User: The target is maltose O-acetyltransferase from Desulfovibrionaceae.

Target sequence: MIGPNVVMDTSRHNDARADIPMREQGMTYAPITIEDDVWIGANVVITSGVNIGHGSIIGAGAVVVRDIPPFSVAVGVPCRVVRKRLDGE

Starting antibody Fv, numbered sequentially along its heavy (H:) and light (L:) chains: VH: QVQLQQSGAELVKPGASVKLSCTPSGFILTAIVLQWVKQRPEQGLEWIGRIRADIGETKYDPKFQGKATITADTSSNTAYLQLSSLTSEDTAVYYCASGLNPNNPDSPFRYWGQGTTVTVSS VL: DIEMTQSPSSLGVSVGEKVTMSCKSSQNLYDDDTLGNLLAWYQQKPGQSPKLLIYWAEYRYSGVPDRFTGTGSGTDFTLTISSVKAEDLAVYYCQQVTRQSSTFGAGTKLELK

Predicted complex (target, then binder):
């Protein structure tokens, strides 16, 4: 299930060179993978290349910049795992 | 479907250099962290290093400093592994591999190339 | 930097047998931000590229049969095959996947008796 106003941005401006404006560093594109049985709350942002493991819950308002393991409850900005769901079987 | 297509087998003489290539299909090279792995005959996997092609940033296992040079050409969507001063110890299969998130240290290698055999022979 | 030690180096088994193999890391692989362990397991059959089996130390990658189970935390990890099939003949590698480096264990070769 995916809540309202979820942004899945498969692109980003490259930013590694501080001596060059970001608009001149181009864009990077990577797919976002949401495995089965994932619940995503409202107003979540998921950045390029992120994998959200199966059975996970992403709290409303989170900004997901890292891969999330299966069966995890993750919240916040930047998103972090705060607990595991029971019996990961 | 993501594939990592590698260049063909190489037979080279000691002391020479060789340049191997890896070209993703289905993905732009700048979207991934491209890894190189060595496997000598009947031996295990050794991580050589990686490149973020969008910025040219590389990291190497200390054992391969001076031996391996990883580069990328974003216009041809191709990463390269150059091996210098070849010896019999460099005879191996070389794989490219990748996960998809360049900002994620916990991105295991989900995609692997078919491997390129390099044989160093006099 | 991080050393990965696998044991045994090889195992002879019969079809249907339960198999376990060990992977030990010289450093703690538990990640406080994800509450997960930064360890993967790979299967490599003869003449093929490695394939990802287990990620986050304990979760099966897509398409991996449920007879494969990863367990462990911190520095000690185990891969278990509950009932070996002939198609499971391979070398199995563990890998640490931290931001700074990547290290494979030396592998455990699984052979049928």
């Amino acid at each position: 299930m995916i809540g309202p106003n979820v942004v899945m941005d498969t692109s980003r401006h490259n930013d590694a060179r501080a001596d060059i404006p970001m608009r001149e560093q181009g864009m990077t594109y990577a797919p976002i993978t949401i495995e089965d049985d994932v619940w995503i709350g409202a107003n979540v942002v998921i950045t390029s290349g992120v994998n959200i493991g199966h059975g996970s819950i992403i709290g409303a308002g989170a900004v997901v910049v890292r891969d999330i393991p299966p069966f995890s409850v993750a919240v916040g900005v930047p998103c972090r795992v705060v607990r595991k769901r029971l019996d990961g079987e | 479907q993501v594939q990592l297509q590698q260049s063909g087998a190489e037979l080279v003489k000691p002391g020479a250099s060789v340049k191997l290539s890896c070209t993703p299909s289905g993905f732009i090279l700048t979207a991934i962290v491209l890894q190189w792995v060595k496997q000598r005959p009947e031996q295990g996997l050794e991580w050589i290093g990686r490149i973020r092609a969008d910025i040219g940033e590389t990291k190497y296992d200390p054992k391969f400093q001076g031996k391996a040079t990883i580069t990328a050409d974003t216009s041809s969507n191709t990463a390269y592994l150059q091996l210098s001063s070849l010896t019999s110890e460099d005879t191996a299969v070389y794989y490219c591999a990748s996960g998809l998130n360049p900002n994620n240290p916990d991105s295991p290698f989900r995609y692997w190339g078919q491997g390129t055999t390099v044989t160093v022979s006099s | 930097d991080i050393e990965m030690t696998q044991s045994p180096s090889s195992l002879g088994v019969s079809v249907g047998e339960k198999v376990t193999m060990s992977c030990k890391s010289s450093q703690n692989l538990y990640d406080d931000d994800t509450l997960g362990n930064l360890l993967a397991w790979y299967q490599q059959k003869p003449g093929q590229s490695p394939k990802l089996l287990i990620y986050w130390a304990e979760y099966r990658y897509s398409g991996v049969p449920d007879r494969f189970t990863g367990t462990g935390s911190g520095t000690d990890f185990t891969l278990t095959i509950s009932s070996v099939k002939a198609e499971d003949l391979a070398v199995y590698y563990c890998q640490q996947v931290t931001r700074q480096s990547s290290t494979f264990g030396a592998g455990t070769k699984l052979e049928l008796k």

Every structure and binding outcome discussed here is computed, not measured.

What does T to N at position L:34 do?

Advisor: It ranks worse than the start. L:T34 rests against target P69, but the variant cannot be placed reliably, so its contacts offer no explanation.

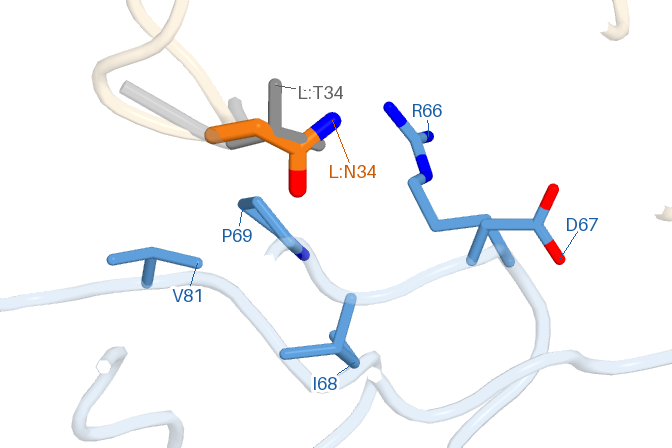
T to N at position L:34 near target P69 and V81, with the old side chain gray, the new orange and target residues blue. Only one of the repeated predictions is pictured each time, with dashes for its possible hydrogen bonds; the description keeps to bonds found in a majority of the models.

User: What about I to M at position H:28?

Advisor: The ranking is about level, so the start remains the running best. H:I28 only grazes target Y29. Methionine finds no steady partner, and H:A31 loses its contact with that tyrosine.

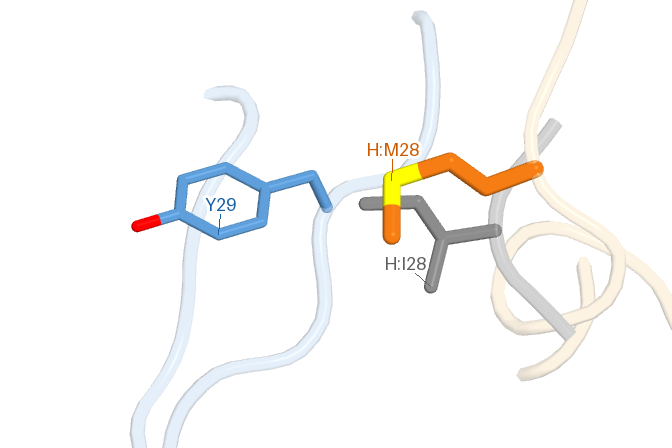
I to M at position H:28, with target Y29.

User: And G to S at position L:36?

Advisor: This ranks better and becomes the running best. Glycine makes no lasting contact, whereas serine sits against target P69 and hydrogen-bonds to target K84. That small polar side chain apparently outweighs a lost hydrogen bond between H:R110 and target N51.

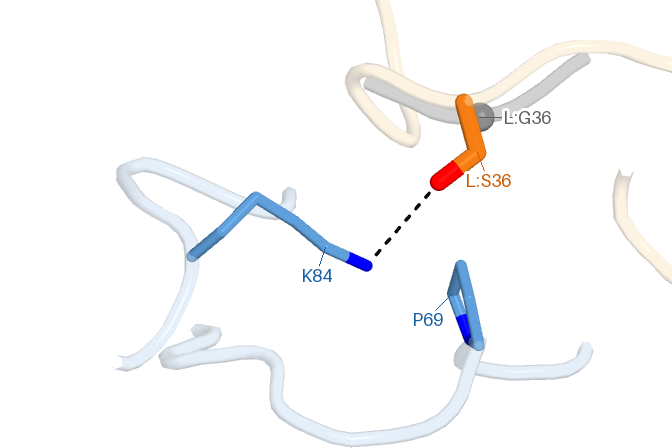
G to S at position L:36, with target P69 and K84.

User: Suppose we combine S to R at position H:107, S to Y at L:36 and Y to I at L:59?

Advisor: Together they are expected to hurt and are dropped. H:R107 gains a salt bridge to target D67, but both light-chain mutations remove hydrogen bonds to target K84. L:59 also loses target F71, and L:Y55 loses target E35 and P70. These losses probably exceed the gain.

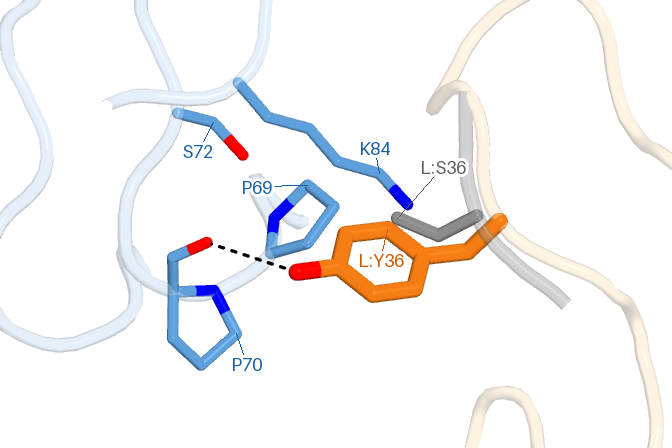
S to Y at position L:36, with target P69, P70 and K84.

User: How does T to N at position L:34 fare with L:S36 present?

Advisor: It ranks worse and is not kept. Asparagine touches target V81 as well as P69, but nearby L:D31 loses its salt bridge to target R66, a plausible cost.

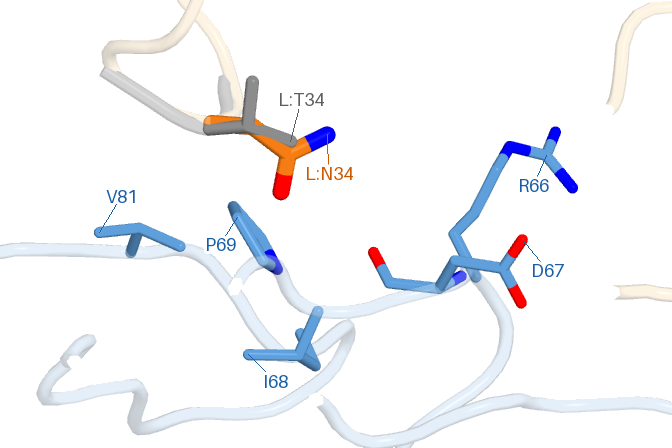
T to N at position L:34, with target R66, P69 and V81.

User: What about N to W at position H:101?

Advisor: That ranks far worse, leaving the running best unchanged. This CDR-H3 asparagine lies against target G49 and hydrogen-bonds to target D67. Tryptophan yields no dependable binding arrangement, perhaps because its ring is too bulky for this polar spot.

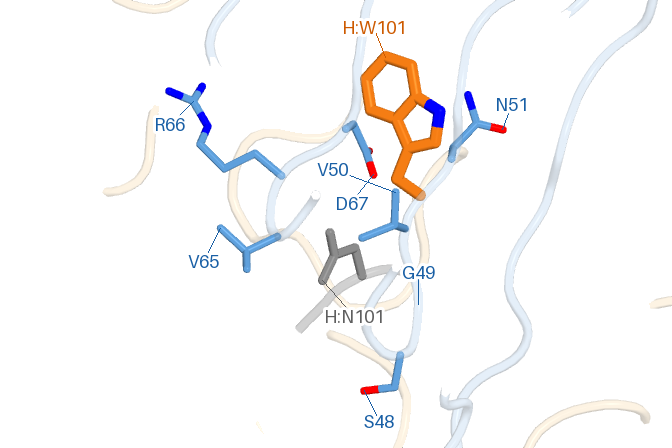
N to W at position H:101, overlaid on the earlier design's pose beside target G49 and D67.

User: Take F to N at position H:27, R to Q at H:52, I to T at H:55 and L to Q at L:35. What happens?

Advisor: The set is expected to hurt badly and is discarded. In the running best, H:F27 meets target P31, H:I55 meets target A16, and L:L35 lies along target V81 to K84. The variant has no trustworthy placement. Making these hydrophobic residues polar may cost more than removing H:R52's charge near target R12 saves.

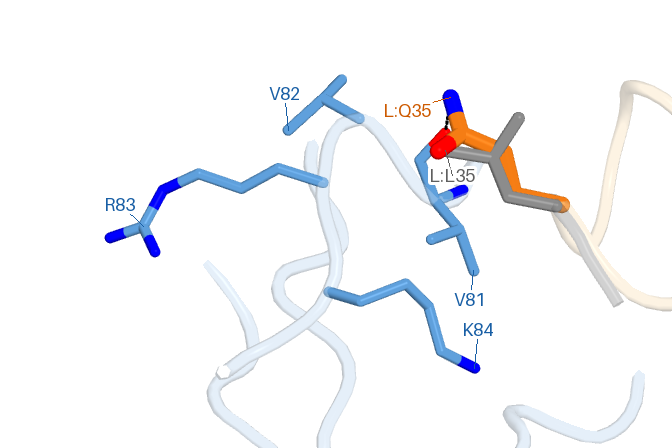
L to Q at position L:35, with target V81 to K84.

User: And V to L at position H:33, N to Q at H:104, S to E at L:36 and R to E at L:99?

Advisor: This variant ranks worse and is set aside. L:E36 forms a salt bridge with target K84, and H:Q104 hydrogen-bonds to the backbone of target D67, while H:33 and L:99 still lack steady contacts. However, L:Y55 loses target E35 and P70, and L:Y59 loses target F71, suggesting disturbed packing nearby.

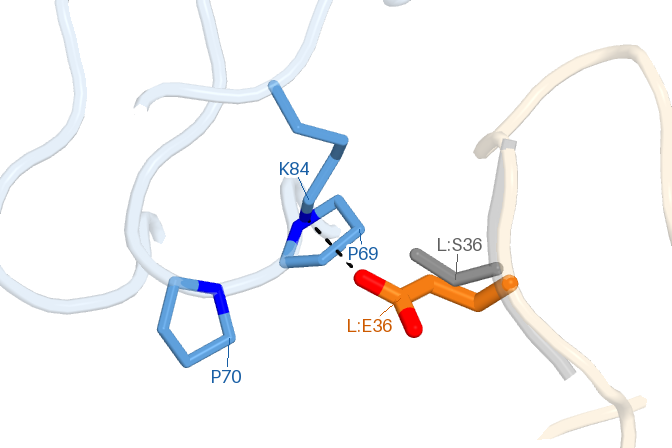
S to E at position L:36, with target P69, P70 and K84.

User: What of I to L at position H:28, D to E at L:33 and L to G at L:35?

Advisor: They rank far worse, and none is kept. H:I28 has no steady contact to lose, but L:D33 pairs with target R66 and R80, and L:L35 covers the target's V81 to K84 strand. No reliable complex emerges. Removing the leucine side chain is a plausible cause, though it is not isolated.

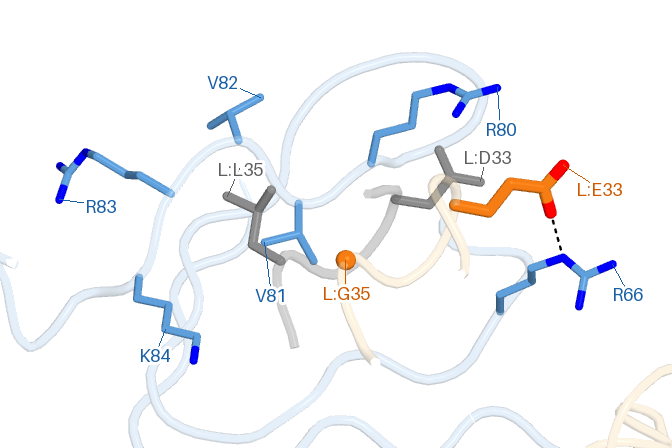
D to E at position L:33 and L to G at L:35, with target R66 and R80 to K84.

User: How about P to E at position H:102, N to S at H:104, T to N at L:34 and Y to E at L:55?

Advisor: The combination is expected to help, and all four enter the running best. H:E102 makes a salt bridge to target R12 where proline had no contact. H:104 goes from brushing target D67 to hydrogen-bonding with its backbone, and CDR-H1 gains hydrogen bonds to target T28 and Y29.

There are apparent costs: L:55 trades its hydrogen bond to target E35 for a like-charge encounter, L:D31 loses its bridge to target R66, and H:N101 its bond to target D67. L:N34 still touches target P69. Since it ranks worse alone, it may simply be carried by the others.

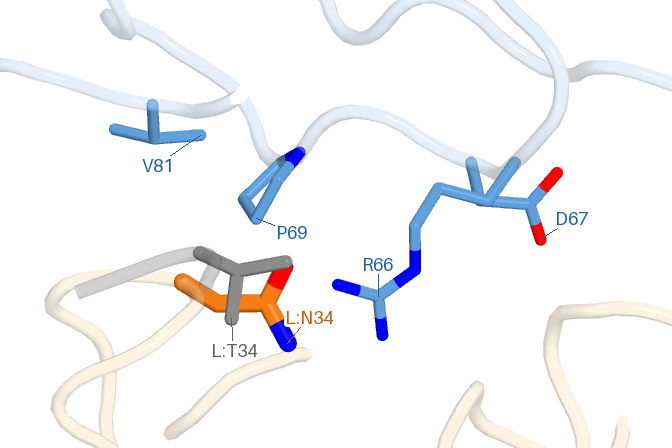
T to N at position L:34, with target R66, D67 and P69.

User: What follows from D to S at position H:106, S to T at H:107, N to L at L:34 and W to S at L:56?

Advisor: The variant ranks far worse and is dropped. H:106 loses its salt bridge to target R66, and L:S56 scarcely reaches target P69 and P70, which tryptophan covers. The other two positions keep their contacts, so those losses are the likelier causes.

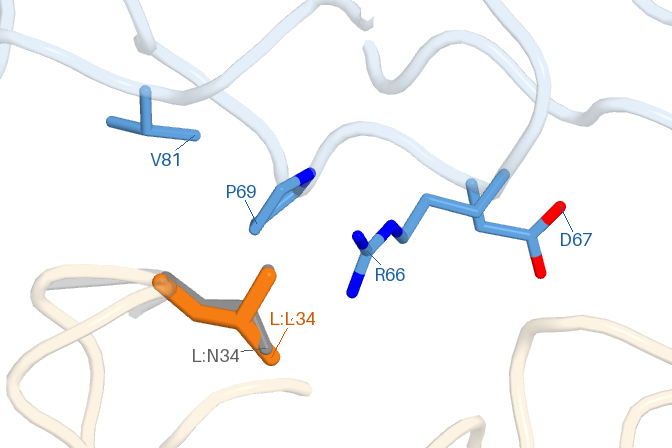
N to L at position L:34, with target R66 and P69.

User: And F to Y at position H:27, I to Y at H:28 and S to Y at L:36?

Advisor: These are expected to hurt greatly and are not adopted. H:27 shifts from target A30 to P31, H:28 loses its backbone hydrogen bond to target Y29, and L:36 loses its bond to target K84. H:L100 also leaves target P31 and G49. The larger side chains may prevent a close fit.

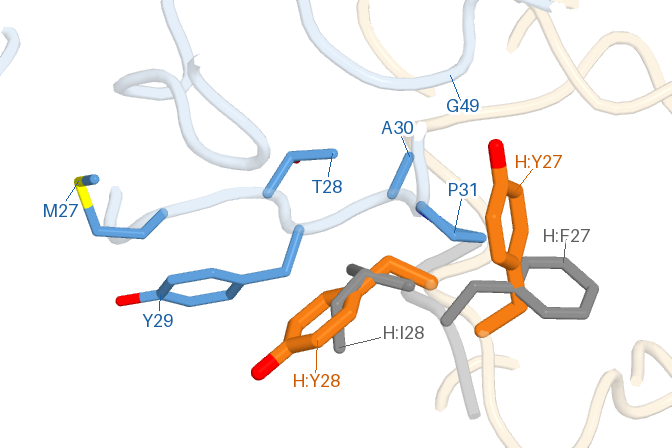
F to Y at position H:27 and I to Y at H:28, with target T28 to P31.

User: What about I to M at position H:28, V to L at H:33 and E to I at L:58?

Advisor: This ranks better, and all three join the running best. Methionine preserves isoleucine's packing against target T28 and Y29 and its backbone hydrogen bond. Neither other position steadily touches the target before or after, so the contacts do not explain the gain.

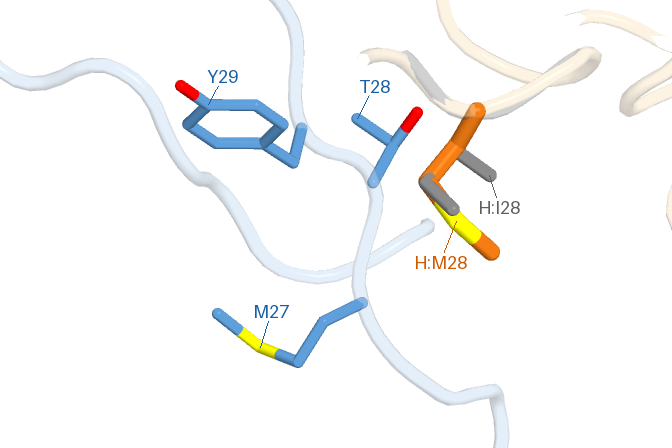
I to M at position H:28, with target M27, T28 and Y29.

User: How do F to N at position H:27, D to Y at L:33, N to F at L:34 and R to S at L:60 fare?

Advisor: They rank worse and are left out. L:Y33 gains packing against target R66 and R80, while L:34 keeps target P69 and L:60 still skims target H54. But H:27 loses target A30, and H:M28 loses target T28 and Y29. Loosening CDR-H1 probably dominates.

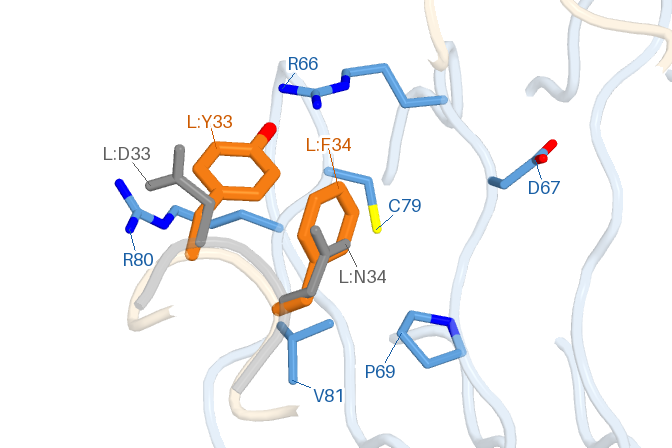
D to Y at position L:33 and N to F at L:34, with target R66, P69 and R80.

User: And M to L at position H:28, A to M at H:31 and N to Y at L:34?

Advisor: This ranks far worse, so the running best stands. H:M31 meets target Y29 and A30, and L:Y34 adds target R66. Yet the hydrogen bonds from H:28, H:30 and H:31 to target T28 and Y29 vanish, as does H:D54's salt bridge to target R12. The added packing seems a poor substitute.

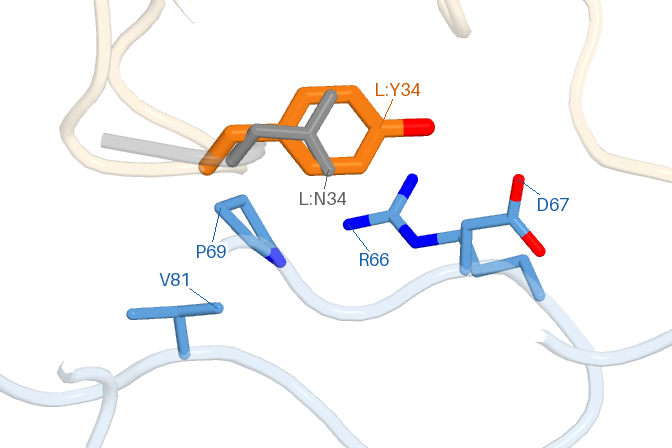
N to Y at position L:34, with target R66 and P69.

User: Which design is best overall, and what does this target want?

Advisor: The best design is: VH: QVQLQQSGAELVKPGASVKLSCTPSGFMLTAILLQWVKQRPEQGLEWIGRIRADIGETKYDPKFQGKATITADTSSNTAYLQLSSLTSEDTAVYYCASGLNENSPDSPFRYWGQGTTVTVSS VL: DIEMTQSPSSLGVSVGEKVTMSCKSSQNLYDDDNLSNLLAWYQQKPGQSPKLLIEWAIYRYSGVPDRFTGTGSGTDFTLTISSVKAEDLAVYYCQQVTRQSSTFGAGTKLELK

It carries H:M28, H:L33, H:E102, H:S104, L:N34, L:S36, L:E55 and L:I58. It ranks far better than the start, with moderate confidence in its predicted interface.

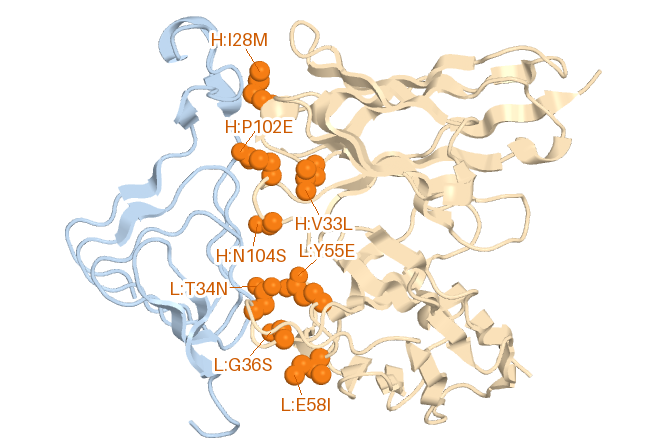
The final complex, target pale blue and binder pale orange, with side chains that differ from the start as orange spheres.

On the light chain, the predictions favor leucine at L:35 along target V81 to K84, and aromatics at L:56 and L:59 over target P69 to F71. They also favor a small hydrogen-bonding residue at L:36 facing target K84; serine there is the only gain isolated to one mutation.

On the heavy chain, they favor phenylalanine at H:27, with CDR-H1 hydrogen-bonded to target T28 and Y29. In CDR-H3 they favor asparagine at H:101, an acid at H:102 facing target R12, and serines at H:104 and H:107 around target D67, which also pairs with H:R110.

They argue against tryptophan at H:101, tyrosine or glutamate at L:36, stripping hydrophobic contacts, and trading CDR-H1's hydrogen bonds for bulk. Most of these preferences are inferred from combined mutations, so individual contributions remain uncertain.